# Side-chain changes in a nanobody designed against UPF0102 protein EKK30_03215

The target is UPF0102 protein EKK30_03215 from Pseudomonadota.

Target sequence: MNSNVNDDFRQRLERRRRHRSGLTAETIVAAVYMMTGHRILGRRFKTPVGEIDLIAIRKKRVAFIEVKRRQTTEDAEDAITLTMRRRVRRAADLWLARNPQYQAHDVGFDLVFVLPWRFPIIMRDAL

Starting nanobody (VHH), numbered sequentially along the chain: EVQLVESGGGLVQAGGSLRLSCVASGIESNFPAVAWYRQPPGNERDWVATIDPPFPFYADSVKGRFTVSRDNAKNTLYLQMNSLEPEDTATYYCWDQRRQIWGQGTLVTVSS

All structures and binding effects described here are computed rather than measured.

## F55P

Under F55P, in the binder's CDR2, the interface with the target is predicted to become weaker than in the starting design. F55 rests against target residues T73 and R118, whereas the proline candidate cannot be placed on the target with confidence. Proline has a shorter reach than phenylalanine and restricts the backbone, so it may give up the T73 contact, distort the loop, or both. The starting design remains the current lead.

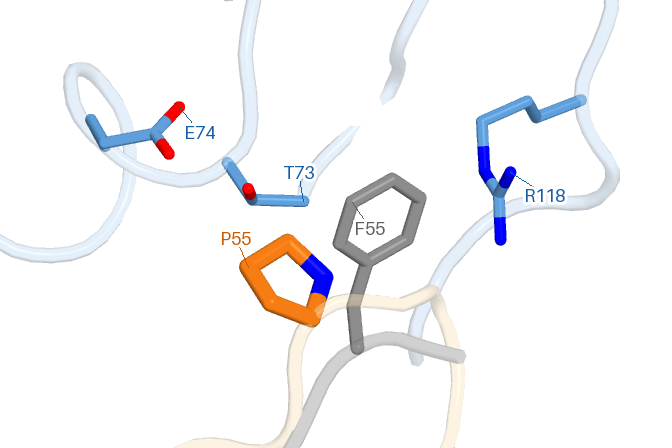
F55P, overlaid on the earlier design's pose, with the old side chain in gray, the new one in orange and target residues T73, E74 and R118 in blue. Each close-up shows one of several predicted models, with close polar atoms joined by dashes; the description keeps to bonds found in a majority of the models.

## D52L

For the binder carrying D52L, also in CDR2, the modelled association is disfavored relative to the current lead. D52 forms a salt bridge with target R118 and lies against target I121. With leucine, no reliable binding arrangement emerges. Leucine could in principle suit the nonpolar I121, but it cannot pair with an arginine's positive charge, which probably accounts for the loss. The change is dropped.

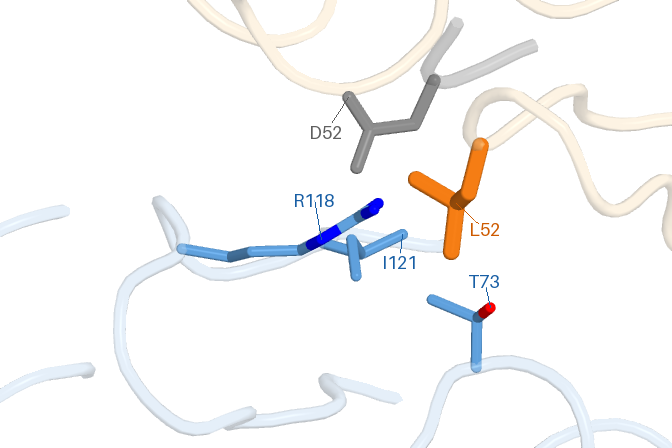
D52L beside target residues T73, R118 and I121.

## Q97V

The predicted affinity with Q97V, in CDR3, is a large improvement over the current lead. The binder's glutamine only grazes target T36 and I122, while valine settles against I122, a strand residue. A compact hydrophobic side chain is a natural partner for isoleucine, and the gain plausibly comes from burying nonpolar surface where a flexible amide contributes little. This candidate becomes the current lead.

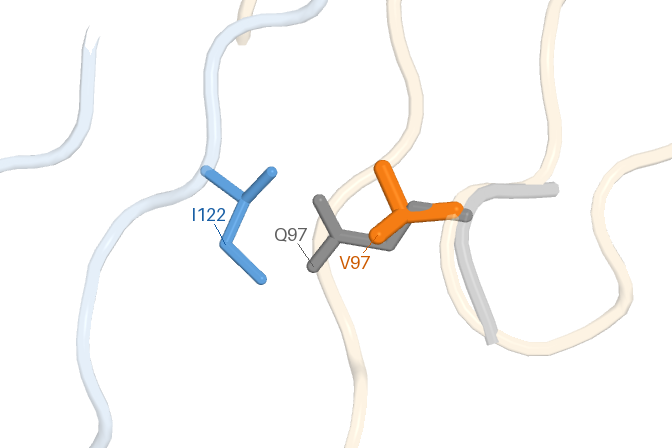
Q97V next to target residue I122.

## F55L

Against the current lead, F55L likely wins on predicted binding. Leucine keeps the contact with target T73 and gives up the one that phenylalanine makes with target R118. At the same time, binder residues D52 and P53 gain backbone hydrogen bonds to R118.

One reading is that removing the ring lets CDR2 fit more closely around the arginine. Unlike proline, leucine would make that room while still reaching T73 and leaving the backbone unconstrained. F55L is carried forward alongside Q97V.

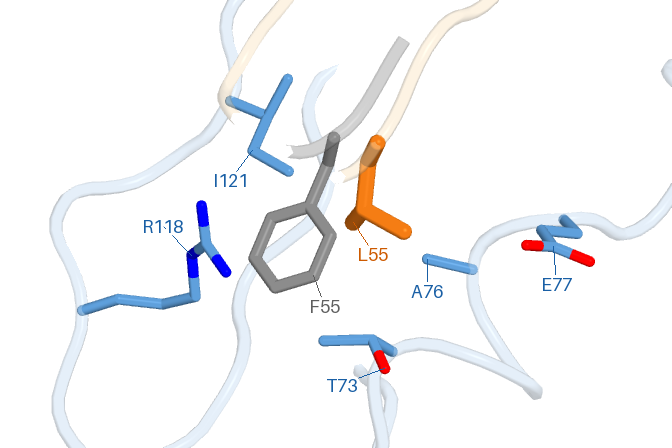
F55L among target residues T73, A76, E77, R118 and I121.

## F57W

When F57W is evaluated for its effect on binding, the computed verdict is strongly unfavorable. In the current lead, this CDR2 phenylalanine sits on a hydrophobic patch formed by the target's helix residue A76 and strand residues F113, I121 and M123. The tryptophan candidate yields no dependable model of the complex. Tryptophan is also aromatic, so the likely difficulty is fitting its larger, differently shaped ring system into the patch. F57 is retained.

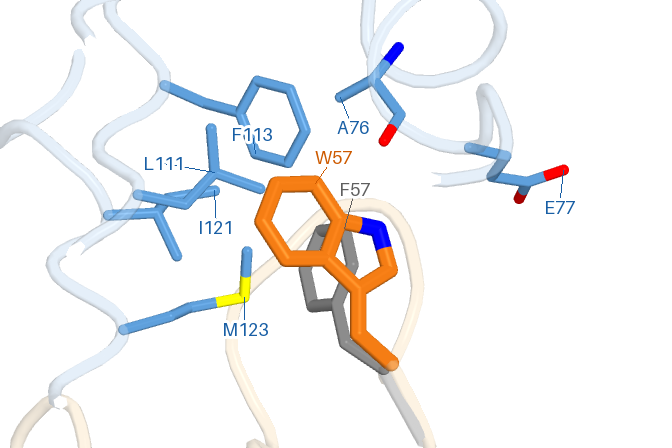
F57W, overlaid on the earlier design's pose, with target residues including A76, F113, I121 and M123.

## Q100T

Under Q100T, in CDR3, the interface is expected to become much weaker than that of the current lead. Q100 lies against target T36 and R58, but with threonine the binder's position on the target is uncertain. Both side chains are polar and uncharged, which suggests that shape matters here: threonine is shorter and branches close to the backbone. The current lead keeps its glutamine.

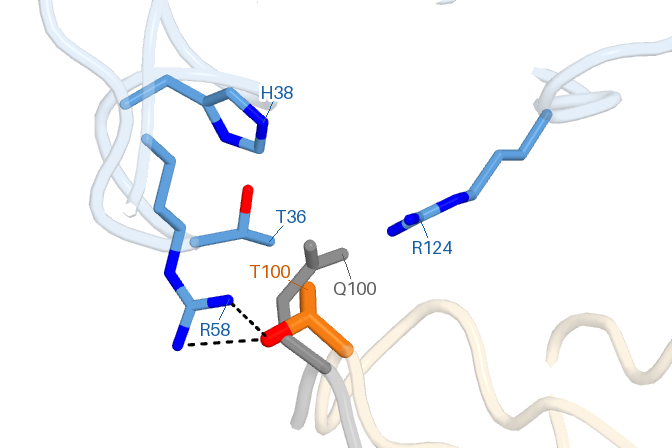
Q100T near target residues T36, H38, R58 and R124.

## P53Q

For the binder carrying P53Q, in CDR2, association is predicted to be disfavored relative to the current lead. Proline and glutamine both make a backbone hydrogen bond to target R118, so the contacts do not explain the result. Proline may help hold the loop in a suitable shape, a restraint that glutamine would relax. The change is not adopted.

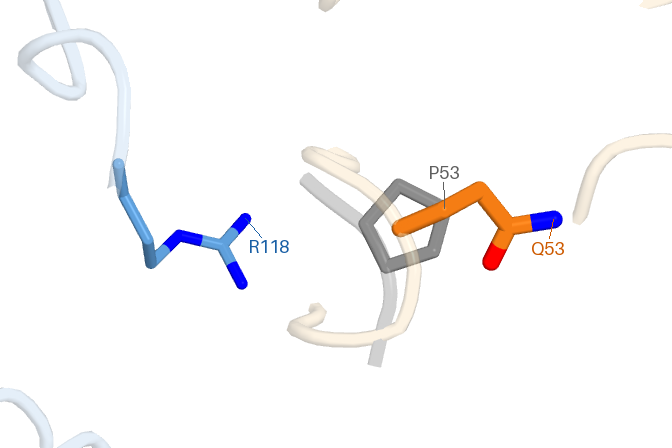
P53Q beside target residue R118.

## D52K

The computed affinity with D52K shows a steep decline from the current lead. The binder's D52 now engages target R118 through both a salt bridge and a backbone hydrogen bond, and it still touches target I121. The lysine candidate finds no convincing placement. Reversing the charge removes the basis of the salt bridge and would put a long, positive side chain beside the arginine, where repulsion is likely. D52 stays.

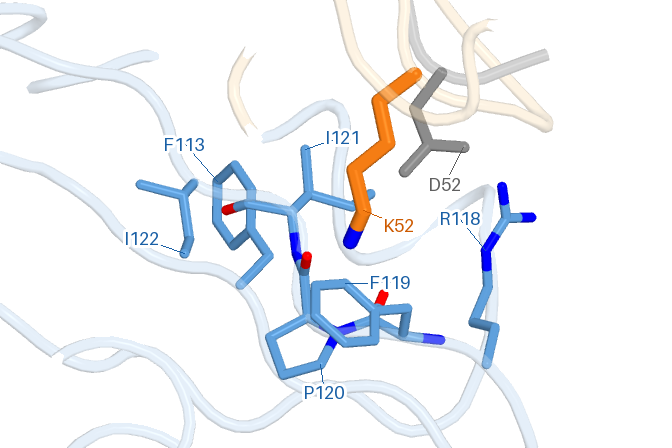
D52K, overlaid on the earlier design's pose, with target F113 and the target segment from R118 to I122.

## W95R

Against the current lead, W95R in CDR3 is predicted to lose on binding by a wide margin. W95 lies against target R124, as do the binder's framework residues Y37 and W102. With arginine at position 95, the complex cannot be modelled reliably. Aromatic rings offer broad, electron-rich faces that suit an arginine side chain, and exchanging one for a positive charge probably makes the site inhospitable to R124. The candidate is set aside.

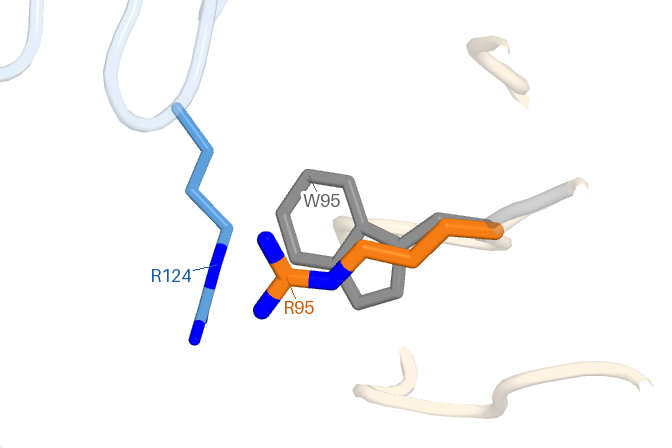
W95R, overlaid on the earlier design's pose, next to target residue R124.

## F57I

Evaluated for its effect on binding, F57I receives a strongly unfavorable prediction. Whereas phenylalanine covers target A76, F113, I121 and M123, isoleucine leaves the binder without a well-defined position. Hydrophobicity alone therefore seems insufficient. Together with F57W, this result suggests that the patch suits the size and flatness of a phenyl ring better than either a larger ring system or a smaller branched chain. The current lead is unchanged.

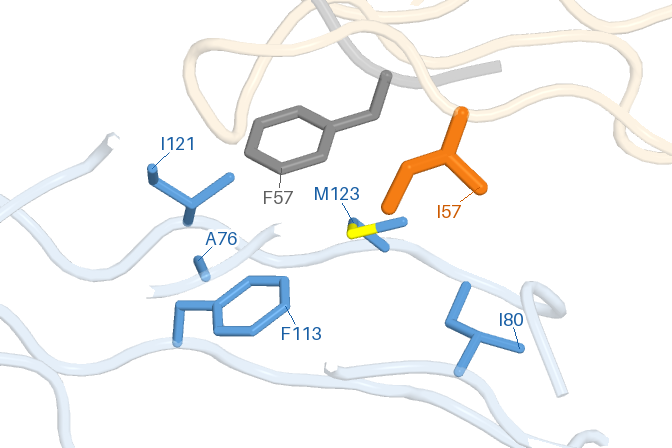
F57I among target residues A76, I80, F113, I121 and M123.

## W95F

Under W95F, the modelled interface becomes much weaker than that of the current lead. Phenylalanine still rests against target R124, as tryptophan does, so no lost partner accounts for the drop. The larger indole may cover more of the arginine and offer a stronger cation–π interaction. Position 95 appears to need more than an uncharged aromatic ring, and tryptophan is kept.

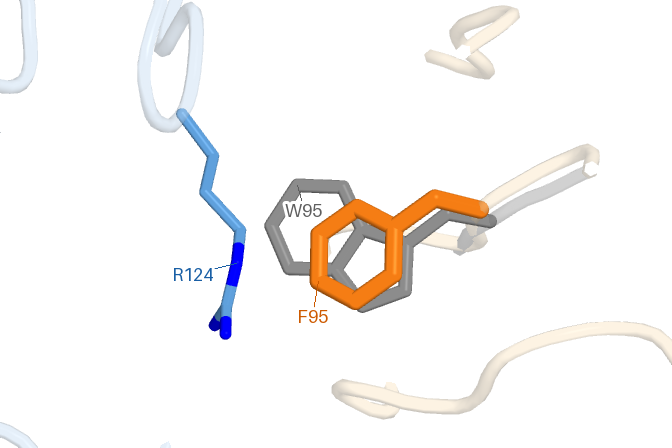
W95F beside target residue R124.

## R98L

For the binder carrying R98L, in CDR3, the predicted association is favored over the current lead. R98 only brushes target T36, whereas leucine makes contact with F119 in a target loop. As with Q97V, a polar side chain that is scarcely engaged gives way to a nonpolar one with a hydrophobic partner, and burial against the F119 ring is the probable source of the gain. R98L joins Q97V and F55L in the current lead.

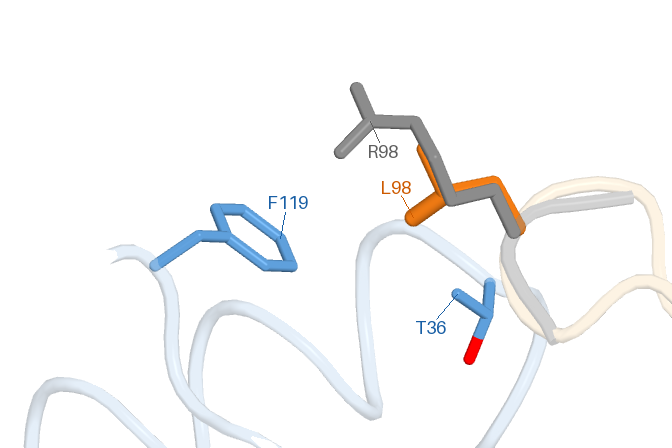
R98L with target residues T36 and F119.

## F57W revisited

With L98 now present in the binder, the predicted affinity for F57W falls far below that of the current lead. F57 occupies the same target patch of A76, F113, I121 and M123, and tryptophan again gives no trustworthy bound structure. The added CDR3 contact apparently cannot compensate for a poor fit in CDR2. The change is discarded.

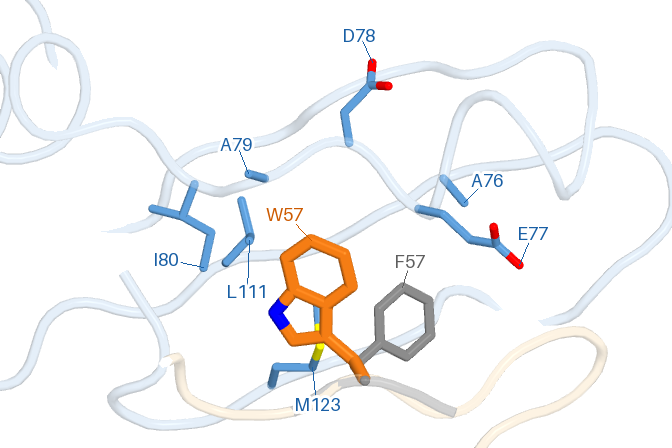
F57W, overlaid on the earlier design's pose, with target residues A76 to I80, L111 and M123.

## Q100T revisited

Against the current lead, which now includes L98, Q100T likely loses heavily on computed binding. This time the candidate can be placed on the target. Threonine preserves glutamine's contacts with target T36 and R58 and even adds a hydrogen bond to R58, so the contacts leave the decline unexplained. The shorter, branched residue may reach these partners only at some cost to the shape of CDR3. An extra hydrogen bond is evidently no guarantee of a better prediction, and Q100 is retained.

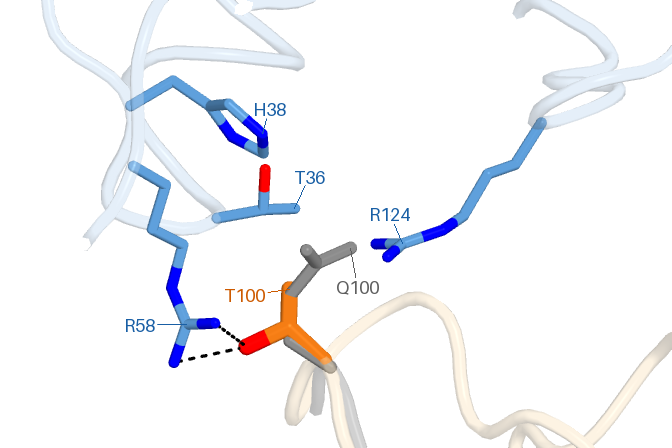
Q100T with target residues T36, H38, R58 and R124.

## Q100E

When Q100E is assessed for binding, the prediction is unfavorable relative to the current lead. Glutamate touches target T36 and R58 just as glutamine does. Its negative charge might seem a good match for R58, but no salt bridge appears in the model, and partly burying an unpaired charge could be costly. The loss is smaller than with threonine, consistent with glutamate preserving glutamine's length and shape. The change is not carried forward.

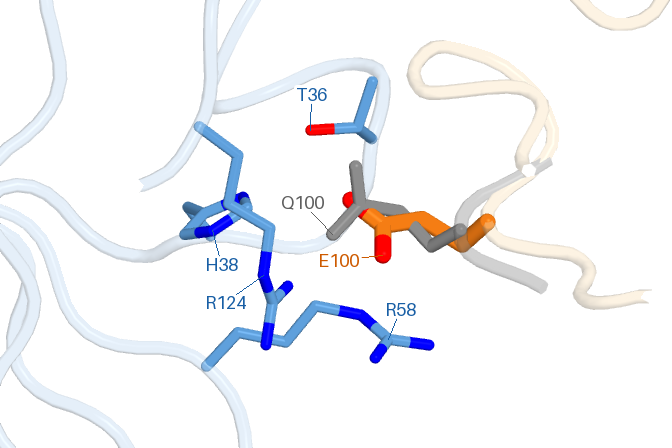
Q100E near target residues T36, H38, R58 and R124.

## D52H

Under D52H, the interface is predicted to become far weaker than that of the current lead. Histidine keeps the contact with target I121 and forms a hydrogen bond to the backbone of target F119, but it loses both the salt bridge and the backbone hydrogen bond to target R118. The new bond seems a poor substitute. Leucine, lysine and histidine all lack aspartate's negative charge, which points to pairing with R118 as the main role of this position. The current lead keeps D52.

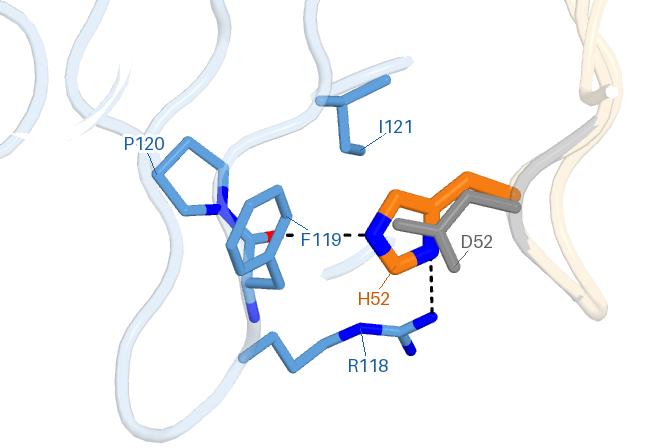
D52H beside target residues R118, F119, P120 and I121.

## The resulting design and the target's preferences

The best design overall carries F55L, Q97V and R98L. It is predicted to bind far better than the starting nanobody, and its interface is modelled with confidence.

Final sequence: EVQLVESGGGLVQAGGSLRLSCVASGIESNFPAVAWYRQPPGNERDWVATIDPPLPFYADSVKGRFTVSRDNAKNTLYLQMNSLEPEDTATYYCWDVLRQIWGQGTLVTVSS

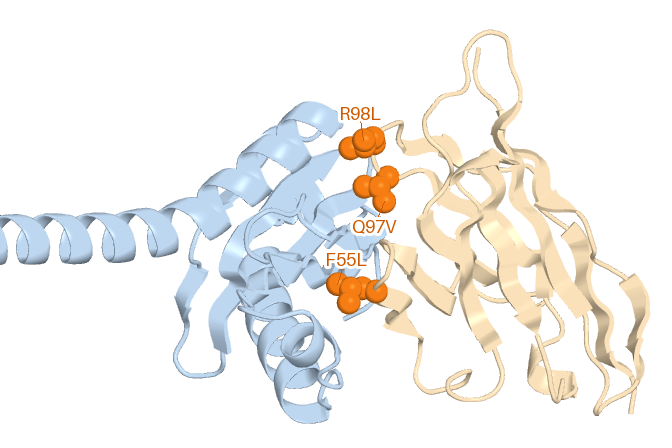
The whole final complex, with the target in pale blue, the binder in pale orange and the side chains that differ from the start as orange spheres.

The predictions favor a binder anchored by positions 52, 57, 95 and 100. Three of these meet target arginines, each with different chemistry: aspartate at 52 pairs with R118, tryptophan at 95 lies against R124, and neutral glutamine at 100 reaches R58 and T36. Phenylalanine at 57 covers the target's hydrophobic patch of A76, F113, I121 and M123. Binder residues Y37 and W102 also contact target R124, while binder W47 and T50 meet target A126 and M123 respectively, although no candidate tests their importance.

Around these anchors, the predictions favor aliphatic side chains of modest size on the binder: valine at 97 against target I122, leucine at 98 against target F119, and leucine at 55 against target T73, with proline kept at 53. They disfavor removing or reversing the charge at 52, glutamine at 53, proline at 55, a larger ring or a branched chain at 57, a smaller ring or a positive charge at 95, and a shorter or acidic side chain at 100.